Substitutions in a nanobody directed at D,D-heptose 1,7-bisphosphate phosphatase

A tryptophan on a helix of the target, D,D-heptose 1,7-bisphosphate phosphatase from Bacillota, marks the site considered here. It belongs to a nonpolar patch of valine, alanine, proline and methionine, bordered by charged residues. The binder is a nanobody (VHH). All structures are computed rather than measured, so every effect on binding should be read as a prediction.

Target sequence: MTTPNIRNVPTQAVFIDRDGTIGGSDKIEYPGEMQLFDGVAESISTLSQHGFKLFGFTNQPGITAGHSTVEAFQQEMKHFGIEHTYVCPHPAHEQCKCRKPRPDMLIQAAEDHQLKLEQCIVIGDRWSDMVAARAAGCLCALVMTGAGMRAMEEDRFRWDTMEADYVATDFNDAVKWIVQRRVQPMQE

Starting nanobody: QVQLQESGGGLVQPGGSLRLSCAASGFNFSDEFMYWVRQAPEKGLEWVSTILYVGGRTYYKDSVKGRFTVSRDNAKNTLYLQMNSLKPEDAAQYYCATFLFIGDDANQYRGQGTQVTVSS

The predicted pose of the binder on its target:
Amino acid sequence: MTTPNIRNVPTQAVFIDRDGTIGGSDKIEYPGEMQLFDGVAESISTLSQHGFKLFGFTNQPGITAGHSTVEAFQQEMKHFGIEHTYVCPHPAHEQCKCRKPRPDMLIQAAEDHQLKLEQCIVIGDRWSDMVAARAAGCLCALVMTGAGMRAMEEDRFRWDTMEADYVATDFNDAVKWIVQRRVQPMQE
Amino acid sequence: QVQLQESGGGLVQPGGSLRLSCAASGFNFSDEFMYWVRQAPEKGLEWVSTILYVGGRTYYKDSVKGRFTVSRDNAKNTLYLQMNSLKPEDAAQYYCATFLFIGDDANQYRGQGTQVTVSS
């Protein structure tokens, strides 16, 4: 018998990865090109209706190469119902301080919005989302869309000292899990 | 070779103190964030504290805030966790961890852990 850890802690915020999690694929599609997966718009609305603060957090290395802008990604995410998005514009070889799996974007959001990171949940499709979440003390859900299968297979070694708190079939399933946690009483 | 070695665990009574150390080698310690996680029997890994780079900001799980202090000595490549006012719920295997870019790849590293036992 396997029972996931369902410790009921109040949730303040949900951090939502973009590519492969809410739409598109595990490859970067720039604003104007990405379509949301079926049901995602409704699931984002559901999170908002339950009073969660919603943040995007995304690695977008094409920005430094001139393919898009931070503002374009932020505006797109607002149109999806995600008010503020943290964007790392750097390619991996620059070894910046903001790129996932570093936790810096999550920590910055917590400072900006006075969040308790252990009361935040990260939803993503990549090993780097899971590592960033754990390093910041967040709960995390891995979706099997996008790169999710790769995170559990080819990339498992990159985060093999960790496990996701929930492995969801897709974003909509992750949202159901988050909402279900909210309705159960918190233990003292 | 990248290595993280925790030490300083042991048996302590409730209310007591322990200081954990994590000796790091094989990478540029001062450039990397470091964190502590713990695992109690039959539970998953639980984040405890994070310290960013040199002079970096520190962050704590609410249940340890005010009792635990994370710090680092970059000259000694050593991460510390000062644990005061220990409670039975703090009993766990404690691990230090970091994340390193090696080429274009990135990998998480953690040590073997050190056991903290708090007798009731």

Residues are numbered sequentially along each chain, without an antibody numbering scheme. Each mutant is made from the best design so far, called the incumbent, and compared with it.

1. E32D with Q108D: a worse predicted binder. The shorter acid at CDR1 position 32 keeps the salt bridge to target Arg102. In CDR3, Gln108 hydrogen-bonds to target Thr161 and rests against Met162, whereas Asp108 bonds to target Thr161 and the Arg158 backbone but sits near the like charge of Asp160. Binder Tyr53 also loses its hydrogen bond to target Asp104. Repulsion may outweigh the new bonds, although the effects of the substitutions cannot be separated. Neither is kept.

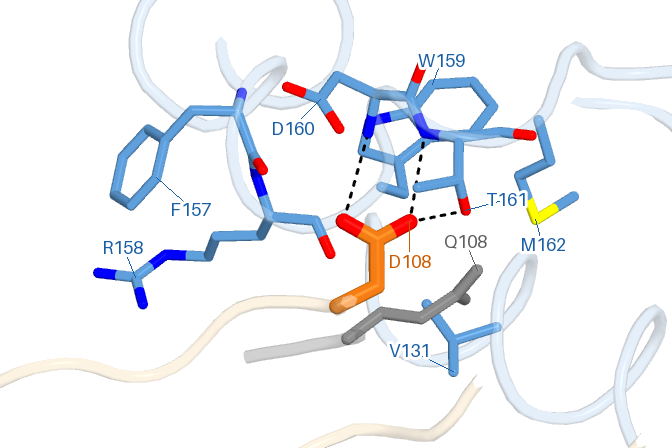
Q108D is shown with the old side chain in gray, the new one in orange and target residues, including Arg158, Asp160 and Thr161, in blue. Each close-up shows one of several predicted models, with close polar atoms joined by dashes; the text counts only contacts that most of the models share.

2. Y35W yields a binder predicted to grip the target about as firmly as the incumbent. Tyr35 in CDR1 lies against target Ala135, while the larger tryptophan reaches Met162 and hydrogen-bonds to Thr161. Binder Val37 gains contact with target Thr161, but binder Trp47 leaves Gly137 and binder Thr50 loses its bond to the Ala135 backbone. Gains and losses appear to cancel, and the starting design remains the incumbent.

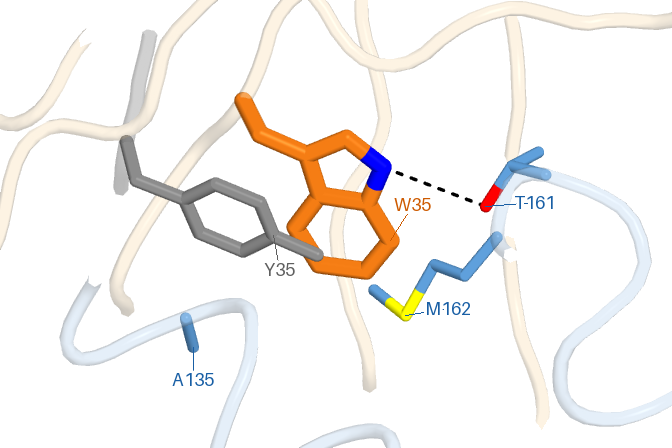
Y35W is shown beside target Ala135, Thr161 and Met162.

3. If F33T is applied, predicted binding falls sharply. Phe33 in CDR1 covers target Arg102, Pro103 and Ala135. The mutant cannot be placed reliably on the target, so its contacts are unknown. A small, polar side chain is plausibly a poor replacement for the ring on this largely nonpolar surface, at least with the rest of the binder unchanged. The substitution is dropped.

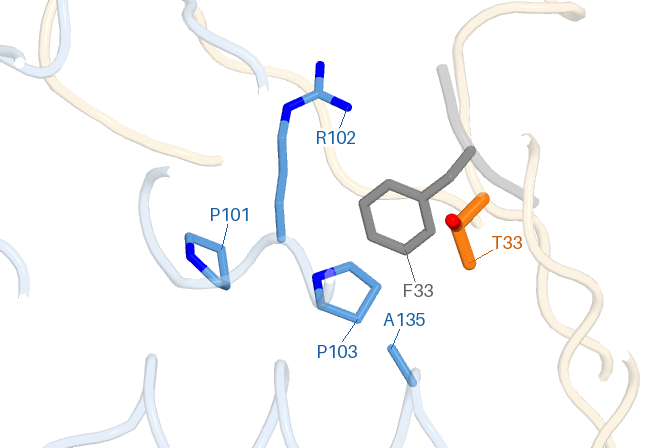
F33T is shown with target Pro101, Arg102, Pro103 and Ala135.

4. Q108M: a far worse binder in the prediction. Methionine is about as long as glutamine but lacks the amide that can hydrogen-bond to target Thr161. That loss may explain the result, but modelling gives no dependable complex in which to check it. Gln108 stays.

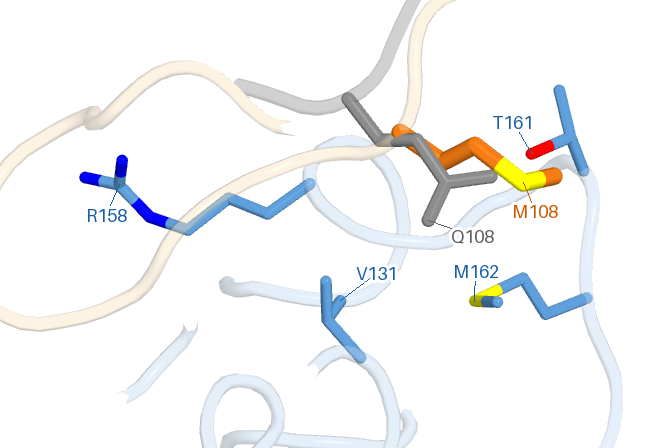
Q108M, laid onto the earlier design's pose, is shown near target Arg158, Thr161 and Met162.

5. Q108Y yields a binder expected to hold the target far less firmly than the incumbent. A bulky phenol replaces the glutamine beside target Thr161 and Met162, and again no trustworthy arrangement emerges. Tyrosine can form hydrogen bonds, which suggests that size and geometry matter here as well as polarity. The incumbent is unchanged.

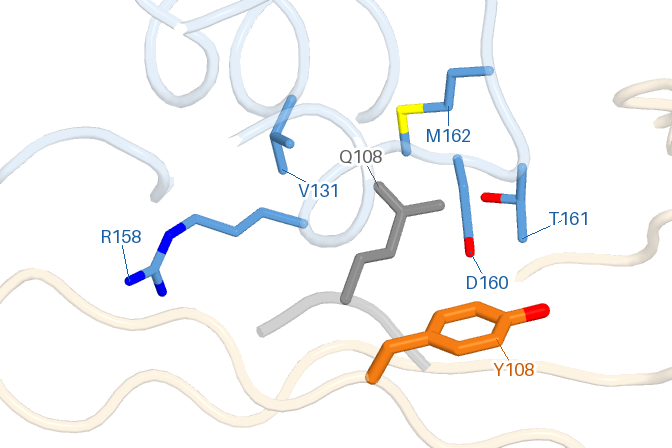
Q108Y is shown among target Arg158, Asp160, Thr161 and Met162.

6. If F33V and Y35W are applied together, computed binding rises greatly. Val33 keeps only Pro103 of the target residues that phenylalanine touched, while Trp35 spreads beyond the tyrosine's contact with Ala135 to Val131, Arg134 and Met162. Binder Asp31 gains a salt bridge to target Lys97 and a backbone hydrogen bond to Arg102, and binder Val37 meets Thr161. Binder Trp47 and Arg57 give up packing against target Gly137 and Glu111, respectively, and binder Thr50 loses its bond to the Ala135 backbone. Because Y35W alone changes little, the gain requires F33V, perhaps because the smaller residue lets the indole settle against the target helix. Valine is not tested without the tryptophan. This mutant becomes the incumbent.

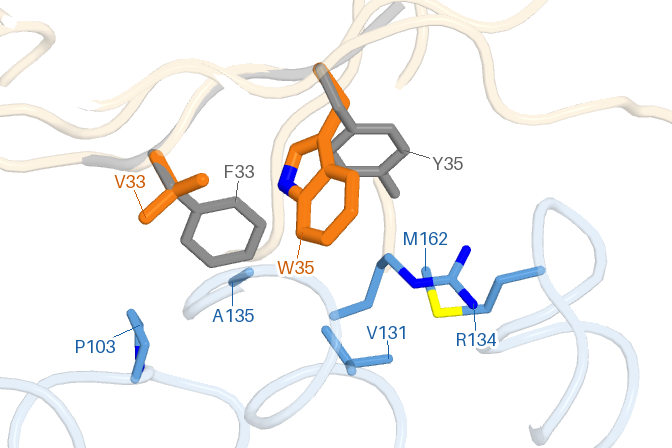
F33V and Y35W are shown with target Pro103, Val131, Arg134, Ala135 and Met162, with the old binder laid onto the new pose.

7. I102L: essentially no change in predicted binding. Neither isoleucine nor leucine at this CDR3 position makes a lasting contact with the target, so moving the branch point of the side chain apparently has little to act on in this design. Ile102 is retained.

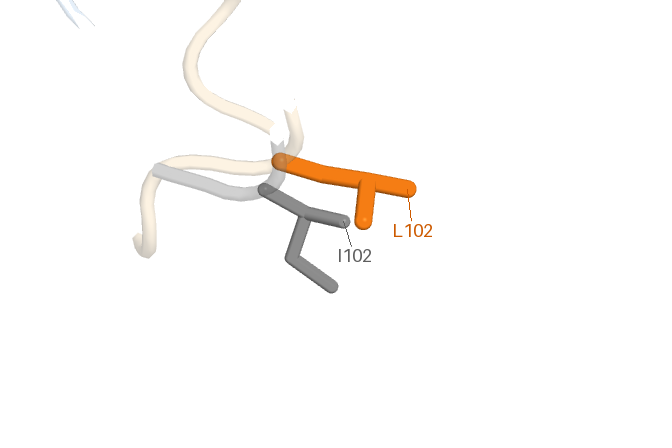
I102L is shown with no target residue near enough to be drawn.

8. Y53L yields a binder modelled to grip far less firmly than the incumbent. Tyr53 in CDR2 hydrogen-bonds to target Asp104, which a leucine side chain cannot do. The mutant has no well-defined position on the target, so the missing hydroxyl and ring are only a likely cause. It is set aside.

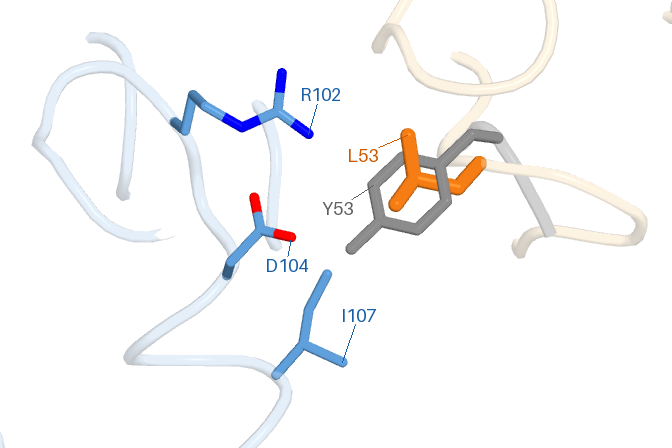
Y53L, laid onto the earlier design's pose, is shown with target Arg102, Asp104 and Ile107.

9. If Q108Y is applied to the present incumbent, predicted binding drops steeply. Gln108 here hydrogen-bonds to target Asp160 and the backbone of Arg158, whereas tyrosine merely leans on Thr161. The losses extend further: binder Trp35 parts from target Arg134, binder Leu45 from Asp160, and binder Trp47 loses its main-chain bond to Thr161. The ring seems both to remove polar contacts and to disturb the neighboring framework contacts. Gln108 is kept.

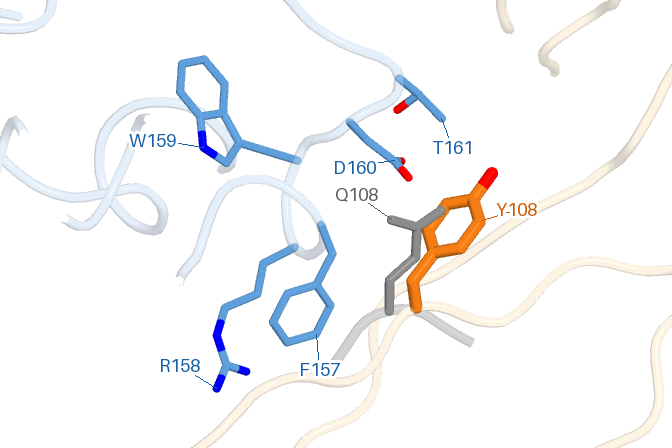
Q108Y is shown against the target segment from Phe157 to Thr161.

10. Y53R: a far worse predicted binder. Arginine could in principle pair with target Asp104, the tyrosine's partner, but no credible complex is obtained. Target Lys97 and Arg102 are also nearby and may repel it. Since uncharged leucine fares badly too, the simpler inference is that the position suits a rigid ring bearing a hydroxyl. Tyr53 stays.

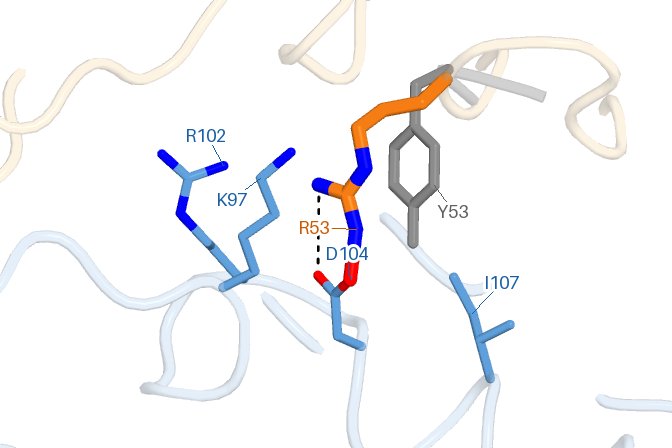
Y53R is shown with target Lys97, Arg102, Asp104 and Ile107.

11. F101N yields a binder predicted to grip the target more firmly than the incumbent. Phe101 in CDR3 presses against target Ala92, Arg99 and Pro101, and its backbone hydrogen-bonds to Gln95. Asparagine only grazes these residues, along with target Lys100 and Arg102. The contacts do not explain the gain, though a small polar residue may be easier to accommodate beside this charged loop. F101N is carried forward.

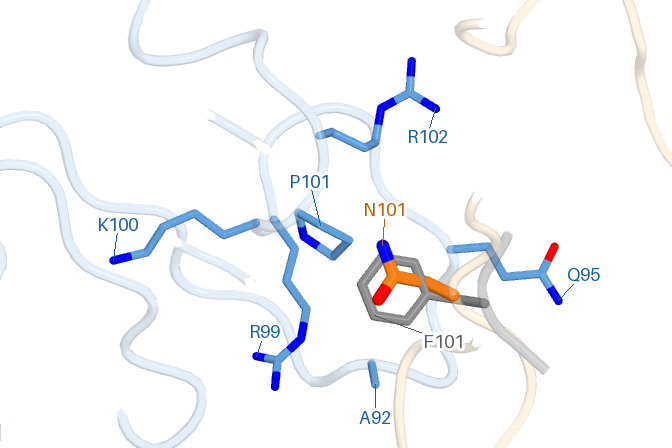
F101N is shown with target Ala92, Gln95 and the stretch from Arg99 to Arg102.

12. If F99Y is applied, computed binding stays about flat. Phe99 in CDR3 sits on target Trp127, Val131 and Met162. Tyrosine keeps Trp127 and Val131, loses Met162, and adds hydrogen bonds to target Thr161 and the Arg158 backbone. These bonds may only repay the cost of removing a hydroxyl from water. The incumbent keeps Phe99.

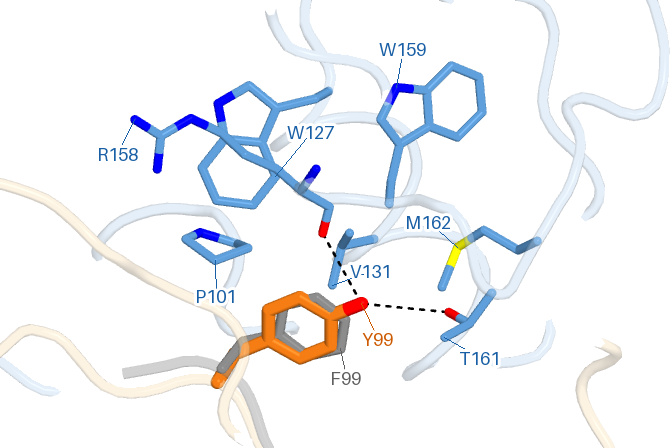
F99Y is shown with target Trp127, Val131, Arg158, Thr161 and Met162.

13. W35Y: a much poorer binder by prediction. Trp35 spans target Arg134, Ala135 and Met162, but the restored tyrosine reaches only Met162, and binder Leu45 loses contact with target Asp160. This reversion isolates the value of tryptophan in a design carrying Val33 and supports the view that the two CDR1 substitutions work together. Trp35 is retained.

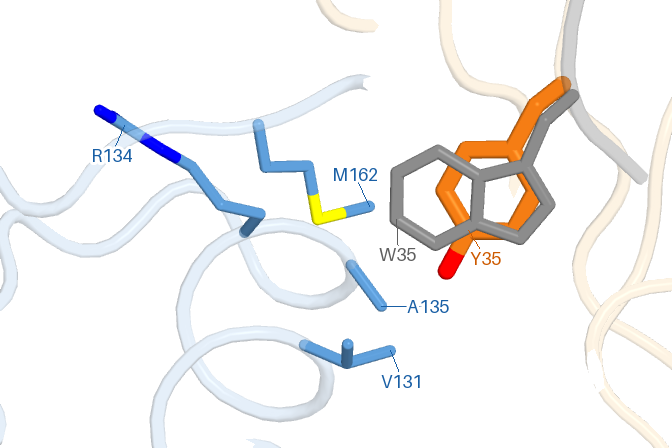
W35Y is shown with target Val131, Arg134, Ala135 and Met162.

14. F99L yields a binder expected to grip far more loosely than the incumbent. Leucine keeps target Val131 and picks up Pro101, but leaves Trp127 and Met162, and the nanobody shifts on the target. Binder Asn101 gains contact with target Gln95, and binder Gln108 a hydrogen bond to Thr161. Against this, binder Trp35 loses target Arg134, and the main-chain bonds from binder Trp47 to Thr161 and binder Gly103 to His93 disappear. As tyrosine is tolerated and leucine is not, an aromatic ring appears to hold the binder in position. The mutant is discarded.

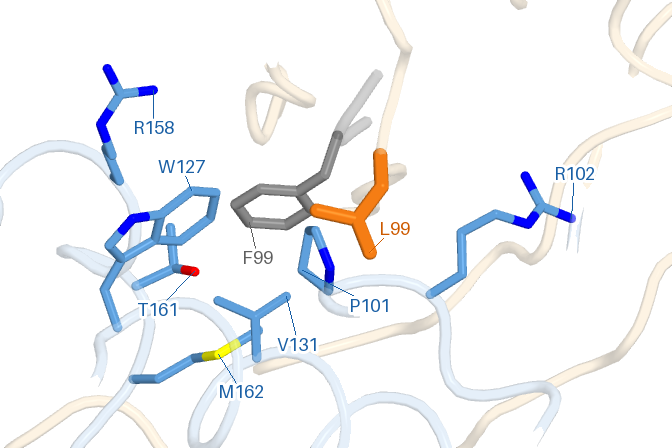
F99L is shown with target Pro101, Trp127, Val131 and Met162.

15. If Y59H and G103Y are applied together, predicted binding remains roughly level. In CDR2, histidine preserves the tyrosine's contacts with target Ala136 and Gly137 but loses Glu118 and the hydrogen bond to the Ala136 backbone. In CDR3, Tyr103 finds no stable partner, whereas glycine forms a main-chain bond with target His93. Binder Asn101 gains a bond to the backbone of target Ala92, and binder Phe99 loses Met162. The substitutions may each be neutral or may offset one another, and neither is adopted.

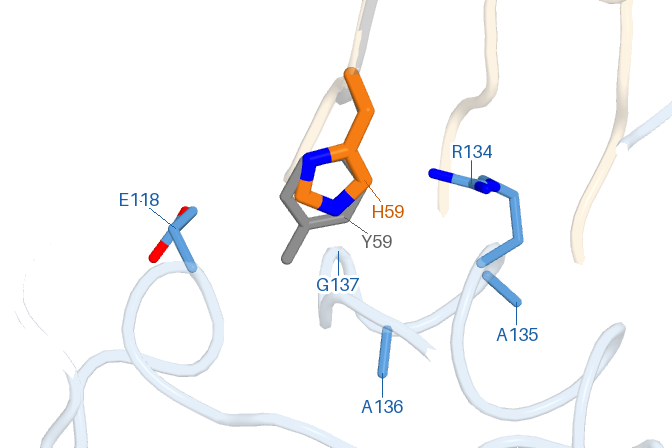
Y59H is shown with target Glu118, Ala136 and Gly137.

16. I102L, now alongside Asn101: a better predicted binder. Isoleucine has no persistent target contact, and leucine only brushes target Gln95, but the surrounding CDR3 contacts change. Binder Asn101 gains hydrogen bonds to the backbone of target Ala92 and, through its own backbone, to Gln95, while binder Asp105 comes to rest on Ala92. The binder loses the Gly103 bond to target His93, the Asp105 salt bridge to target Arg158 and the Ala106 contact with target Trp127. The benefit is probably indirect, through loop conformation, and seems to depend on position 101, since the same substitution is neutral beside Phe101. This mutant becomes the incumbent.

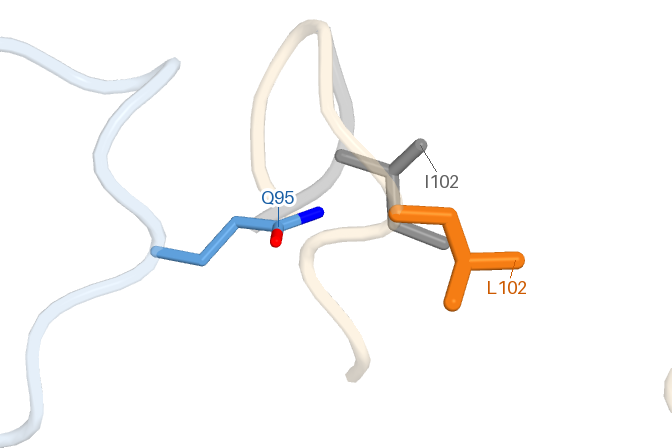
I102L is shown beside target Gln95.

17. W35S yields a binder predicted to hold the target far less firmly than the incumbent. Trp35 covers target Val131, Arg134, Ala135 and Met162, a surface that serine is too small to span, and the mutant cannot be positioned with any confidence. Together with the tyrosine reversion, this points to the breadth of the indole as the useful property. Trp35 stays.

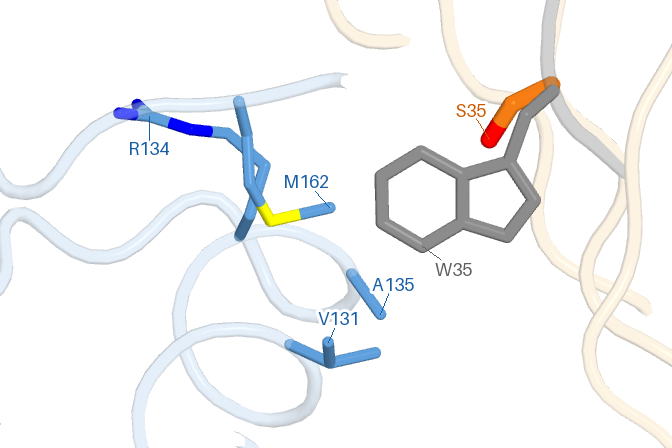
W35S, laid onto the earlier design's pose, is shown with target Val131, Arg134, Ala135 and Met162.

The best design overall is mutant 16, which carries F33V, Y35W, F101N and I102L. It is predicted to bind far better than the starting nanobody, and its interface is modelled with confidence.

Final nanobody: QVQLQESGGGLVQPGGSLRLSCAASGFNFSDEVMWWVRQAPEKGLEWVSTILYVGGRTYYKDSVKGRFTVSRDNAKNTLYLQMNSLKPEDAAQYYCATFLNLGDDANQYRGQGTQVTVSS

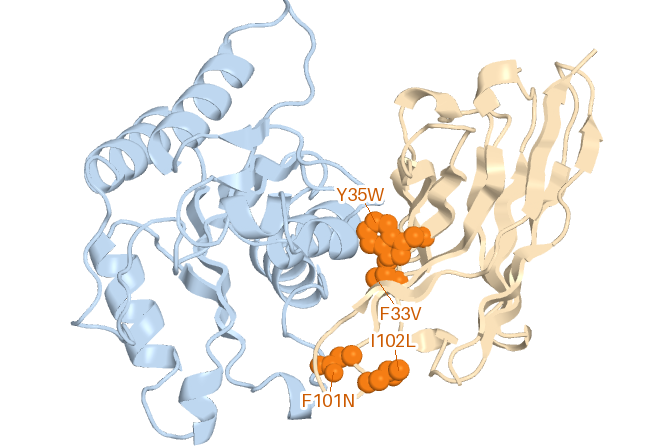
The whole final complex is shown with the target in pale blue, the binder in pale orange and the side chains that differ from the start as orange spheres.

The predictions favor a binder that covers the target's nonpolar patch with aromatic rings. Binder position 35 calls for tryptophan over target Val131, Arg134, Ala135 and Met162, accompanied by a small nonpolar valine at binder position 33. Position 99 calls for phenylalanine, or about equally tyrosine, against target Trp127 and Val131.

Around this center, the predictions favor particular polar side chains: binder Tyr53 bonding to target Arg102 and Asp104, and binder Gln108 bonding to target Asp160 and the Arg158 backbone. In CDR3 they prefer Asn101 followed by Leu102, a pairing that may act through loop shape. The final model also matches binder Asp31, Glu32 and Asp105 with target Lys97, Arg102 and Arg99, respectively, and sets framework Val37, Leu45, Trp47 and Arg110 against target Asp160 and Thr161, although no mutant tests these contacts in isolation.

The changes to avoid, according to the predictions, are shrinking Trp35 once Val33 is present, placing threonine at 33 alongside Tyr35, exchanging the ring at 99 for leucine, and replacing Tyr53 with leucine or arginine. At position 108, methionine and tyrosine are strongly disfavored, and an acid next to target Asp160 is probably unhelpful as well.